Changing an antibody Fv against a LexA DNA-binding domain protein

An aspartate on a helix, flanked by isoleucines and polar side chains, is the most distinctive residue of this site. It belongs to the target, a LexA repressor DNA-binding domain-containing protein, of which the sequence may be one domain. Every structure and binding change here is a computed prediction, not an observation.

Target: MDINYKIIDTQRIIDYITSFPKGVSVEEIIQNSGADKLRVYPALFELEQSGFLEVLKREELGAPIMVRKRIH

Starting Fv: VH: QVQLQQSGPEVVKPGASVKMSCKASGYTFTDYDMHWVRQKPGQGLDWIGYIDPRDGKTDYDEKFKGKATLTSDTSTSTAYMELSSLRSEDTAVYYCARSRRFVSPLTYFDYWGQGTLVTVSS VL: DIVMTQSPDSLAVSLGERVTMNCKSSQSLRDDFQPLFALAWYQQKPGQSPKLLIYWTLIRASGVPDRFSGSGSGTDFTLTISSVQAEDVAVYYCQQFLKGYTFGGGTKLEIK

Backbone model:
């Protein structure tokens, strides 16, 4: 039985982000979402591309620091 | 340790109202919506509504609008449900249940109270 | 409203048997921005309140033993208990949380 941990970790990240409607730091997501830390940045990139989240703050080289669920 | 402690059983006559409580402990009361669920004897579960304890905002399933009124008291970390114009078909166990942090809708209920039995008999 | 239908209504099995129970929704439980379906499972032991077992179709809640697993997609969902224990005697409810919150009618599990 293969468990798709990518999908589970993406769901965990989404759940965590939605629990902070004003925004949450990527460091908090890494520490507290339950997702594997190596999957966090790839998942955030995909979620931004899909329109689920917006990046509130970025590092100079473009990596997100703070994110928030988009309101529709 | 999260706990939701509900008030004791009520026996009332048709036409009466009852107000029950759900006291929360072990977490930040204002971070979570409180939901209410009915279970008629021998039957399944019906969602009633929720309250956001931060601002008192509520929403109800259509069949409970005008029947149920949800309130809360942040100073005592207690949610309340009042049921009005009770009829025999309102006899049930009523549960409070906690949402995900800051989330309604798209939530499931991770902690439940022990239930309050309301018996409506003539 | 999304109608949730569970089957069977009840079943009786021997200790250690594998058990499956089914839950069907009247419409897909897919949300556009969620990778998993908005489906939860609850266990209600005799005389007790419901307890969350599974959320987002397949994620076990904290403290839930490995023998419980969820699966399914779209409108068809399954709860599996790989090796039934005496303490698993309960009614199991599925719940959609996509549009409002509706519960299935429950599946009662008994030990022979």
């Amino acid at each position: 039985m293969d468990i798709n941990y990518k999908i589970i970790d993406t769901q965990r990240i989404i759940d965590y982000i939605t629990s902070f409607p004003k925004g949450v730091s990527v460091e908090e997501i890494i520490q507290n979402s339950g997702a594997d830390k190596l999957r966090v940045y790839p998942a955030l990139f995909e979620l931004e591309q899909s329109g689920f989240l917006e990046v509130l703050k970025r590092e100079e080289l473009g990596a997100p620091i703070m994110v928030r669920k988009r309101i529709h | 340790q999260v706990q939701l402690q509900q008030s004791g059983p009520e026996v009332v006559k048709p036409g009466a109202s009852v107000k029950m409580s759900c006291k929360a402990s072990g977490y930040t009361f204002t971070d979570y919506d409180m939901h209410w669920v009915r279970q008629k004897p021998g039957q399944g579960l019906d969602w009633i509504g929720y309250i956001d304890p931060r601002d008192g905002k509520t929403d109800y399933d259509e069949k409970f609008k005008g029947k149920a009124t949800l309130t809360s008291d942040t100073s005592t970390s207690t949610a309340y449900m009042e049921l009005s114009s009770l009829r025999s078909e309102d006899t049930a166990v009523y549960y409070c249940a906690r949402s995900r942090r800051f989330v309604s809708p798209l939530t499931y209920f991770d902690y439940w109270g022990q239930g309050t039995l309301v018996t409506v008999s003539s | 409203d999304i109608v949730m239908t569970q089957s069977p209504d009840s079943l009786a099995v021997s200790l250690g048997e594998r058990v499956t129970m089914n839950c069907k929704s009247s419409q897909s439980l897919r949300d556009d921005f969620q990778p998993l379906f908005a489906l939860a499972w609850y266990q209600q032991k005799p005389g007790q309140s419901p307890k969350l077992l599974i959320y987002w179709t397949l994620i076990r809640a904290s403290g839930v033993p490995d023998r419980f697993s969820g699966s399914g997609s779209g409108t068809d969902f399954t709860l599996t208990i790989s090796s039934v224990q005496a303490e698993d005697v309960a009614v199991y409810y599925c719940q959609q949380f996509l549009k409002g919150y509706t519960f299935g009618g429950g599946t009662k599990l008994e030990i022979k």

Antibody residues carry H: for the heavy chain or L: for the light chain, numbered sequentially along each. Residues without a prefix are the target's, and the aspartate is D15. The baseline is the best design so far, initially the starting Fv.

1. Is L:P35->H with L:L36->I an upgrade? Prediction: No, a large downgrade. In the baseline, these CDR-L1 residues lie against the target helix. L:P35 touches I7, T10, Q11 and I14, while L:L36 touches I7 and Q11 and makes a backbone hydrogen bond to Q11. The variant cannot be placed reliably on the target. Losing the compact, rigid proline and branching the next side chain near the backbone may distort the loop.

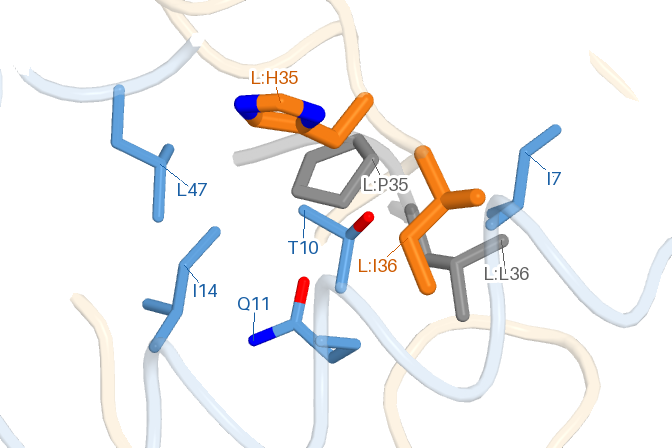
L:P35->H and L:L36->I near I7, T10, Q11 and I14, with old side chains gray, new ones orange and target residues blue. Dashes in these pictures mark polar contacts in a single prediction; a bond that most other predictions lack is treated as absent in the text.

2. Is H:F102->L with L:W56->S an improvement or a regression in binding? Prediction: A regression. In CDR-H3, H:F102 rests on P21; leucine finds no lasting contact, though H:V103 takes over there. In CDR-L2, L:W56 covers Q11 and D15 and hydrogen-bonds to D15, whereas serine reaches only Q11. H:Y108 also loses its bond to D15, so poorer pairing of that carboxylate is a plausible cause.

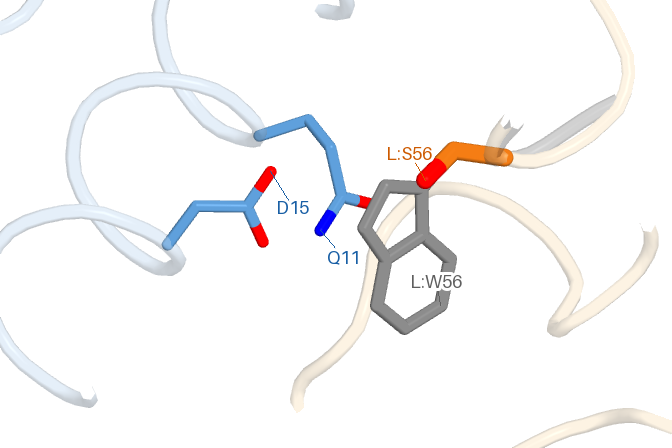
L:W56->S beside Q11 and D15.

3. How does binding shift, if at all, with H:R101->L and L:I59->P? Prediction: It shifts downward. H:R101 in CDR-H3 hydrogen-bonds to the S19 backbone and touches F20. Leucine, which has no side-chain donor, sits against D15 instead. In CDR-L2, proline keeps the contact of L:I59 with I8 but gives up Q11. Either loss could be responsible.

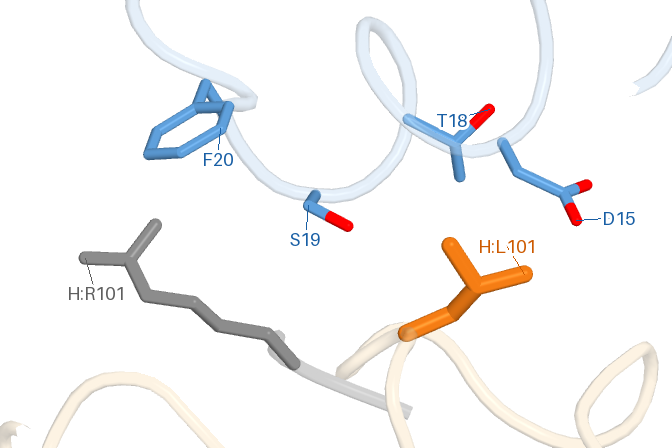
H:R101->L with D15, T18, S19 and F20.

4. Could H:R101->Q with L:W56->Q cost the binder some of its grip? Prediction: Yes, the grip loosens sharply. No dependable arrangement of the complex emerges. Glutamine can donate hydrogen bonds, but it may lack both the arginine's reach toward the S19 backbone and the tryptophan's broad face over Q11 and D15.

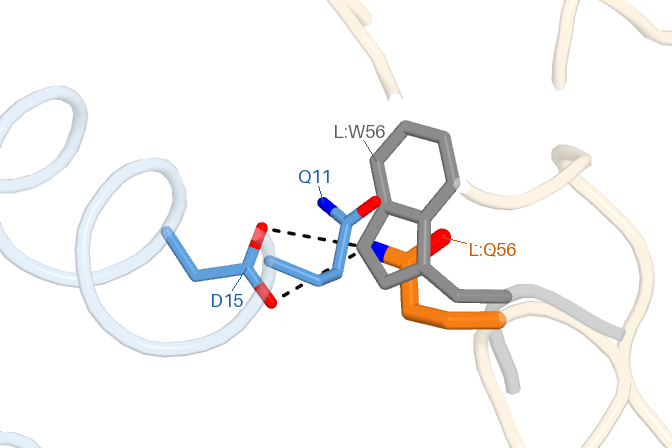
L:W56->Q next to Q11 and D15.

5. Is H:R100->N with L:L36->D an upgrade? Prediction: No, a steep downgrade. H:R100 in CDR-H3 forms a salt bridge with D15 and hydrogen-bonds to its backbone and to T18. Asparagine is short and neutral, so it cannot supply that charge pairing, and aspartate would put a charge beside nonpolar I7. Both seem unfavorable, though the variant's position is too uncertain to show what happens.

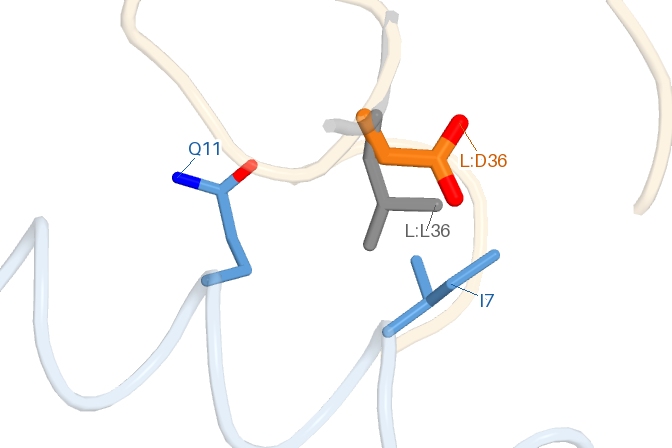
L:L36->D near I7 and Q11, overlaid on the earlier design's pose.

6. Does L:L36->R with L:W56->L improve on the baseline or regress? Prediction: A severe regression. The modelled complex is unreliable, so the reasoning rests on the old contacts. Arginine brings a long, charged chain to the leucine's place against I7. Leucine at L:56 stays hydrophobic but lacks the ring NH that tryptophan can offer D15.

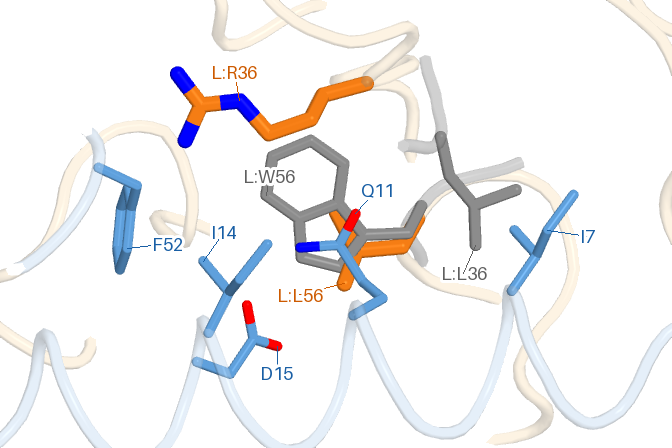
L:L36->R and L:W56->L among I7, Q11, I14, D15 and F52, overlaid on the earlier design's pose.

7. Which way, if any, does binding move with H:F102->W and L:P35->R? Prediction: It moves far downward. The Fv has no well-defined position on the target. Tryptophan enlarges the ring that meets P21, and arginine replaces the small nonpolar ring that fits against I7 and I14. As in design 1, a bulkier, polar residue at L:35 is a suspect, but it is not tested alone.

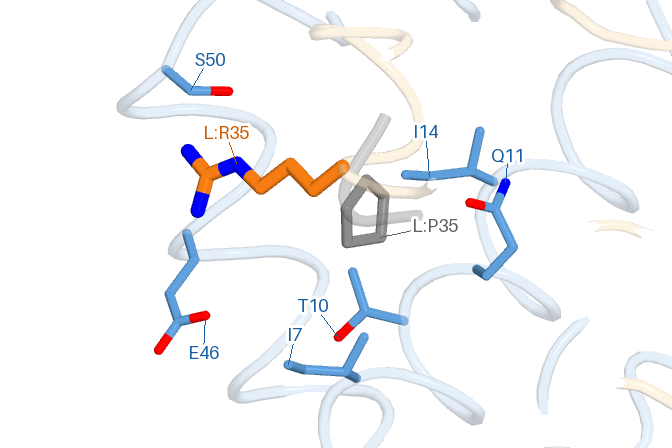
L:P35->R with I7, T10, Q11, I14, E46 and S50, overlaid on the earlier design's pose.

8. Could H:V103->N with L:P35->H weaken the binder's hold? Prediction: Yes, the hold weakens greatly. Asparagine makes the CDR-H3 contact of H:V103 with T18 polar, and histidine again displaces the proline. No trustworthy pose results. Histidine now accompanies a large drop with different partner changes, which strengthens the suspicion about L:35.

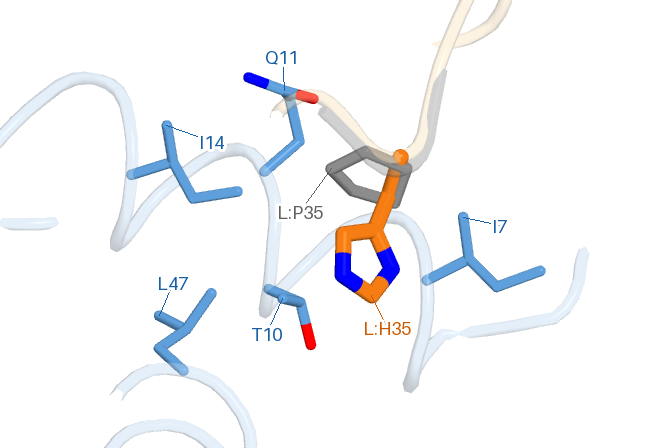
L:P35->H beside I7, T10, Q11, I14 and L47.

9. Is H:V103->D with L:P35->N an upgrade? Prediction: No, a major downgrade. Again the variant's placement is uncertain. Aspartate brings negative charge to the contact with T18, a helical turn from D15. Asparagine is smaller than histidine or arginine, so bulk alone may not be the issue at L:35; proline's rigidity and nonpolar surface may matter too.

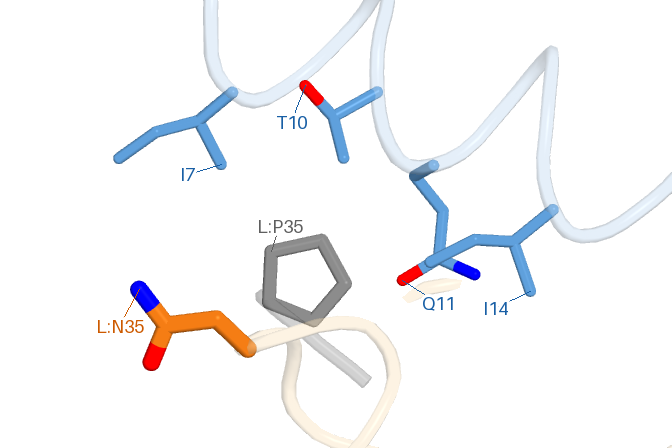
L:P35->N near I7, T10, Q11 and I14, overlaid on the earlier design's pose.

10. For binding, is H:F102->Y with L:F33->D an improvement or a regression? Prediction: An improvement. L:F33 in CDR-L1 lies against G51 and F52. Aspartate keeps the F52 contact and adds a salt bridge to K69, on a target strand. Tyrosine at H:102 leaves P21 and only grazes T18, and L:P35 loses touch with T10. The new charge pair may explain the gain, although neither change is isolated. Both carry forward into the new baseline.

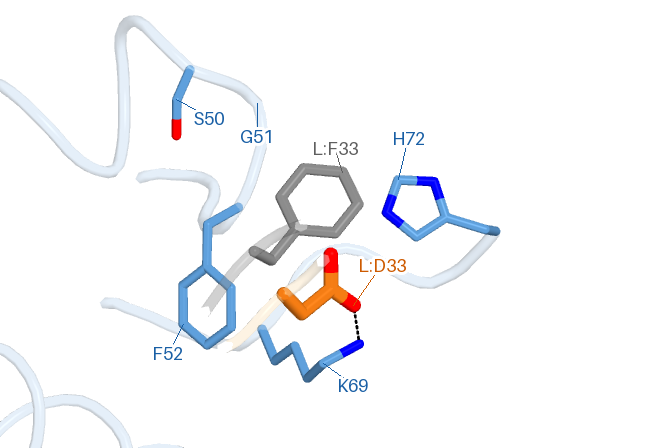
L:F33->D with S50, G51, F52, K69 and H72.

11. How does binding respond, if at all, to H:D33->Y and H:R54->E? Prediction: It shifts upward. These positions, in CDR-H1 and CDR-H2, make no lasting target contact before or after. Elsewhere, H:R100 gains a hydrogen bond to T18, one also seen in the starting Fv, while L:D33 loses its salt bridge to K69. The contacts do not clearly explain the gain, which may be indirect. Both changes join the baseline.

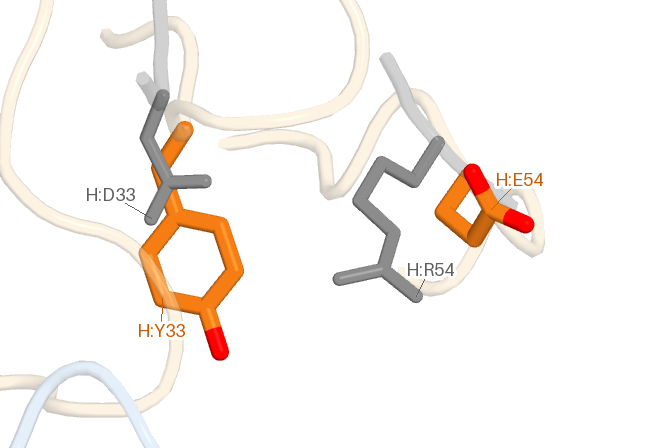
H:D33->Y and H:R54->E, with no target residue close enough to draw.

12. Could H:Y108->W with L:L36->Y cost the binder some grip? Prediction: Yes, the grip loosens a great deal. H:Y108 in CDR-H3 hydrogen-bonds to D15, and tryptophan has no hydroxyl to put in the same place. Tyrosine at L:36 may fit poorly where leucine meets I7 and Q11. Neither idea can be checked, because the variant has no reliable placement.

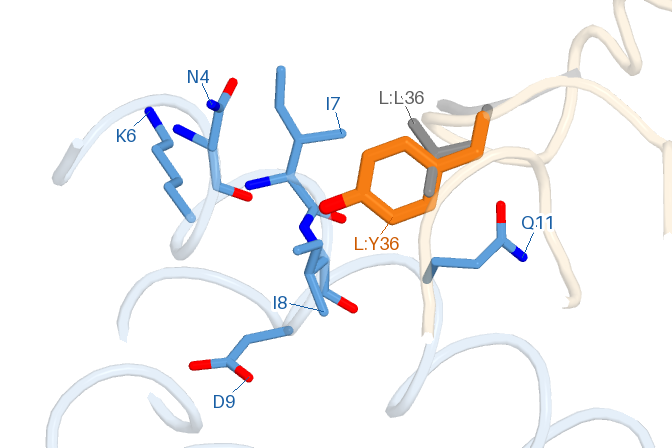
L:L36->Y among N4, K6, I7, I8, D9 and Q11, overlaid on the earlier design's pose.

13. Is L:D33->Y with L:I59->P an upgrade? Prediction: No, a large downgrade. Tyrosine gives up the aspartate's contact with F52 and merely brushes I14. Proline keeps I8 but loses Q11, as in design 3, and may also strain CDR-L2. H:R100 comes to rest against S19 and drops its bond to T18. The cost is probably spread across these losses.

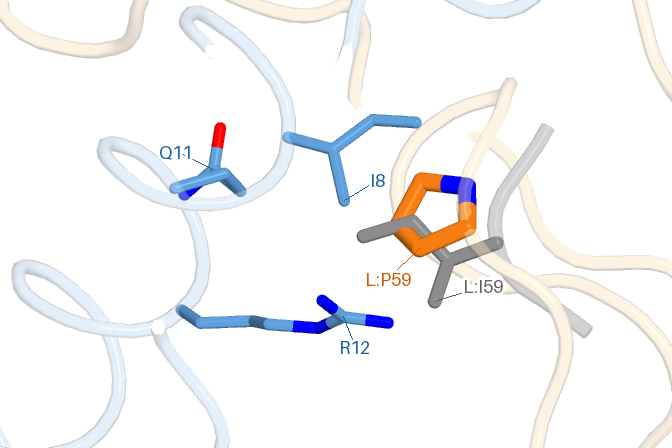
L:I59->P near I8, Q11 and R12.

14. Is L:L36->I with L:L58->V an improvement or a regression? Prediction: A marked regression. Isoleucine still touches I7 and Q11, and valine in CDR-L2 still touches I8. However, the backbone hydrogen bond from L:36 to Q11 disappears, as do the bonds from H:R100 to T18 and the D15 backbone. Small differences in hydrophobic shape seem able to shift the fit enough to disturb the other chain.

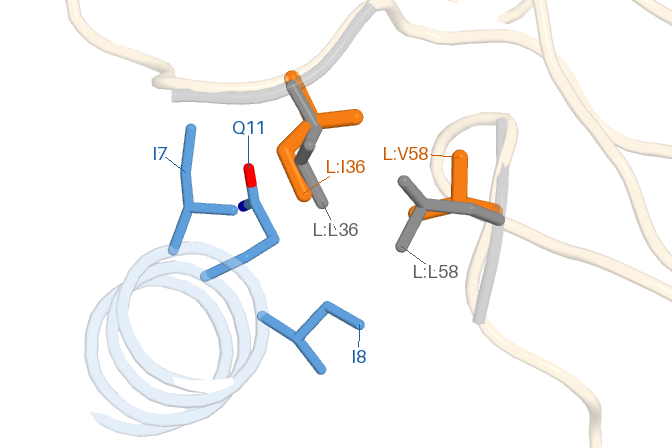
L:L36->I and L:L58->V against I7, I8 and Q11.

15. How does binding shift, if at all, with H:Y108->M and L:P35->G? Prediction: It shifts steeply downward. The complex cannot be modelled with confidence. Methionine has no hydroxyl for D15, while glycine removes the ring that meets I7 and I14 and frees the backbone. Either could plausibly unsettle the interface.

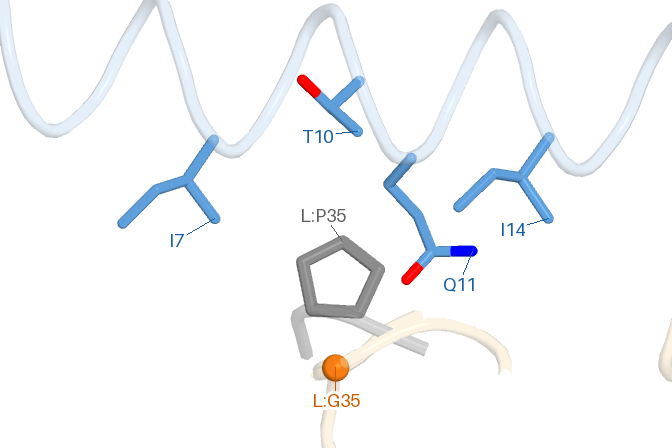
L:P35->G with I7, T10, Q11 and I14, overlaid on the earlier design's pose.

The best overall is design 11, which carries H:D33->Y, H:R54->E, H:F102->Y and L:F33->D. It is predicted to bind far better than the starting Fv, with moderate confidence in the modelled interface.

Final Fv: VH: QVQLQQSGPEVVKPGASVKMSCKASGYTFTDYYMHWVRQKPGQGLDWIGYIDPEDGKTDYDEKFKGKATLTSDTSTSTAYMELSSLRSEDTAVYYCARSRRYVSPLTYFDYWGQGTLVTVSS VL: DIVMTQSPDSLAVSLGERVTMNCKSSQSLRDDDQPLFALAWYQQKPGQSPKLLIYWTLIRASGVPDRFSGSGSGTDFTLTISSVQAEDVAVYYCQQFLKGYTFGGGTKLEIK

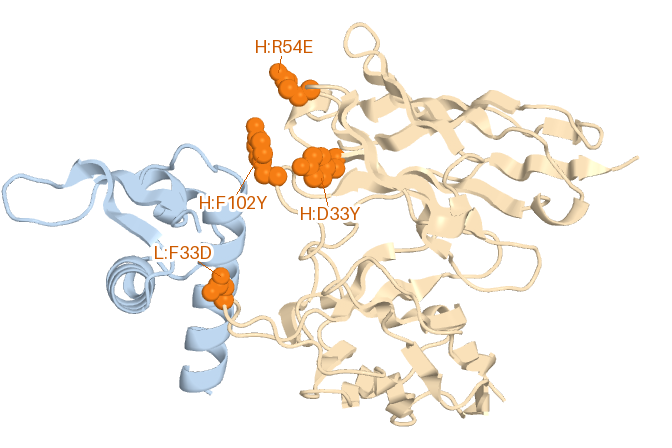
The final complex, with the target pale blue, the binder pale orange and side chains that differ from the start as orange spheres.

The predictions favor a binder that surrounds D15 with hydrogen-bond donors: arginine at H:100, which supplies the salt bridge and also reaches T18 and S19, tyrosine at H:108 and tryptophan at L:56. Along the same helix, they favor closely fitted nonpolar side chains, with proline at L:35 against I7 and I14, leucine at L:36 against I7, and L:L58 and L:I59 against I8. Q11 takes hydrogen bonds from L:Q34 and the L:36 backbone.

The edges appear more tolerant. The best design has tyrosine at H:102, resting on P21 in the final model, and aspartate at L:33 beside F52, though its salt bridge to K69 does not persist. It also has H:Y33 and H:E54, away from the target.

The predictions argue against removing the donors around D15, putting proline at L:59, or replacing L:P35 or L:L36, even with something as similar as isoleucine for leucine. Changes at H:R101 and H:V103 also appear only in designs predicted to be weaker. Because every design changes a pair of residues, each preference for a single position remains an inference.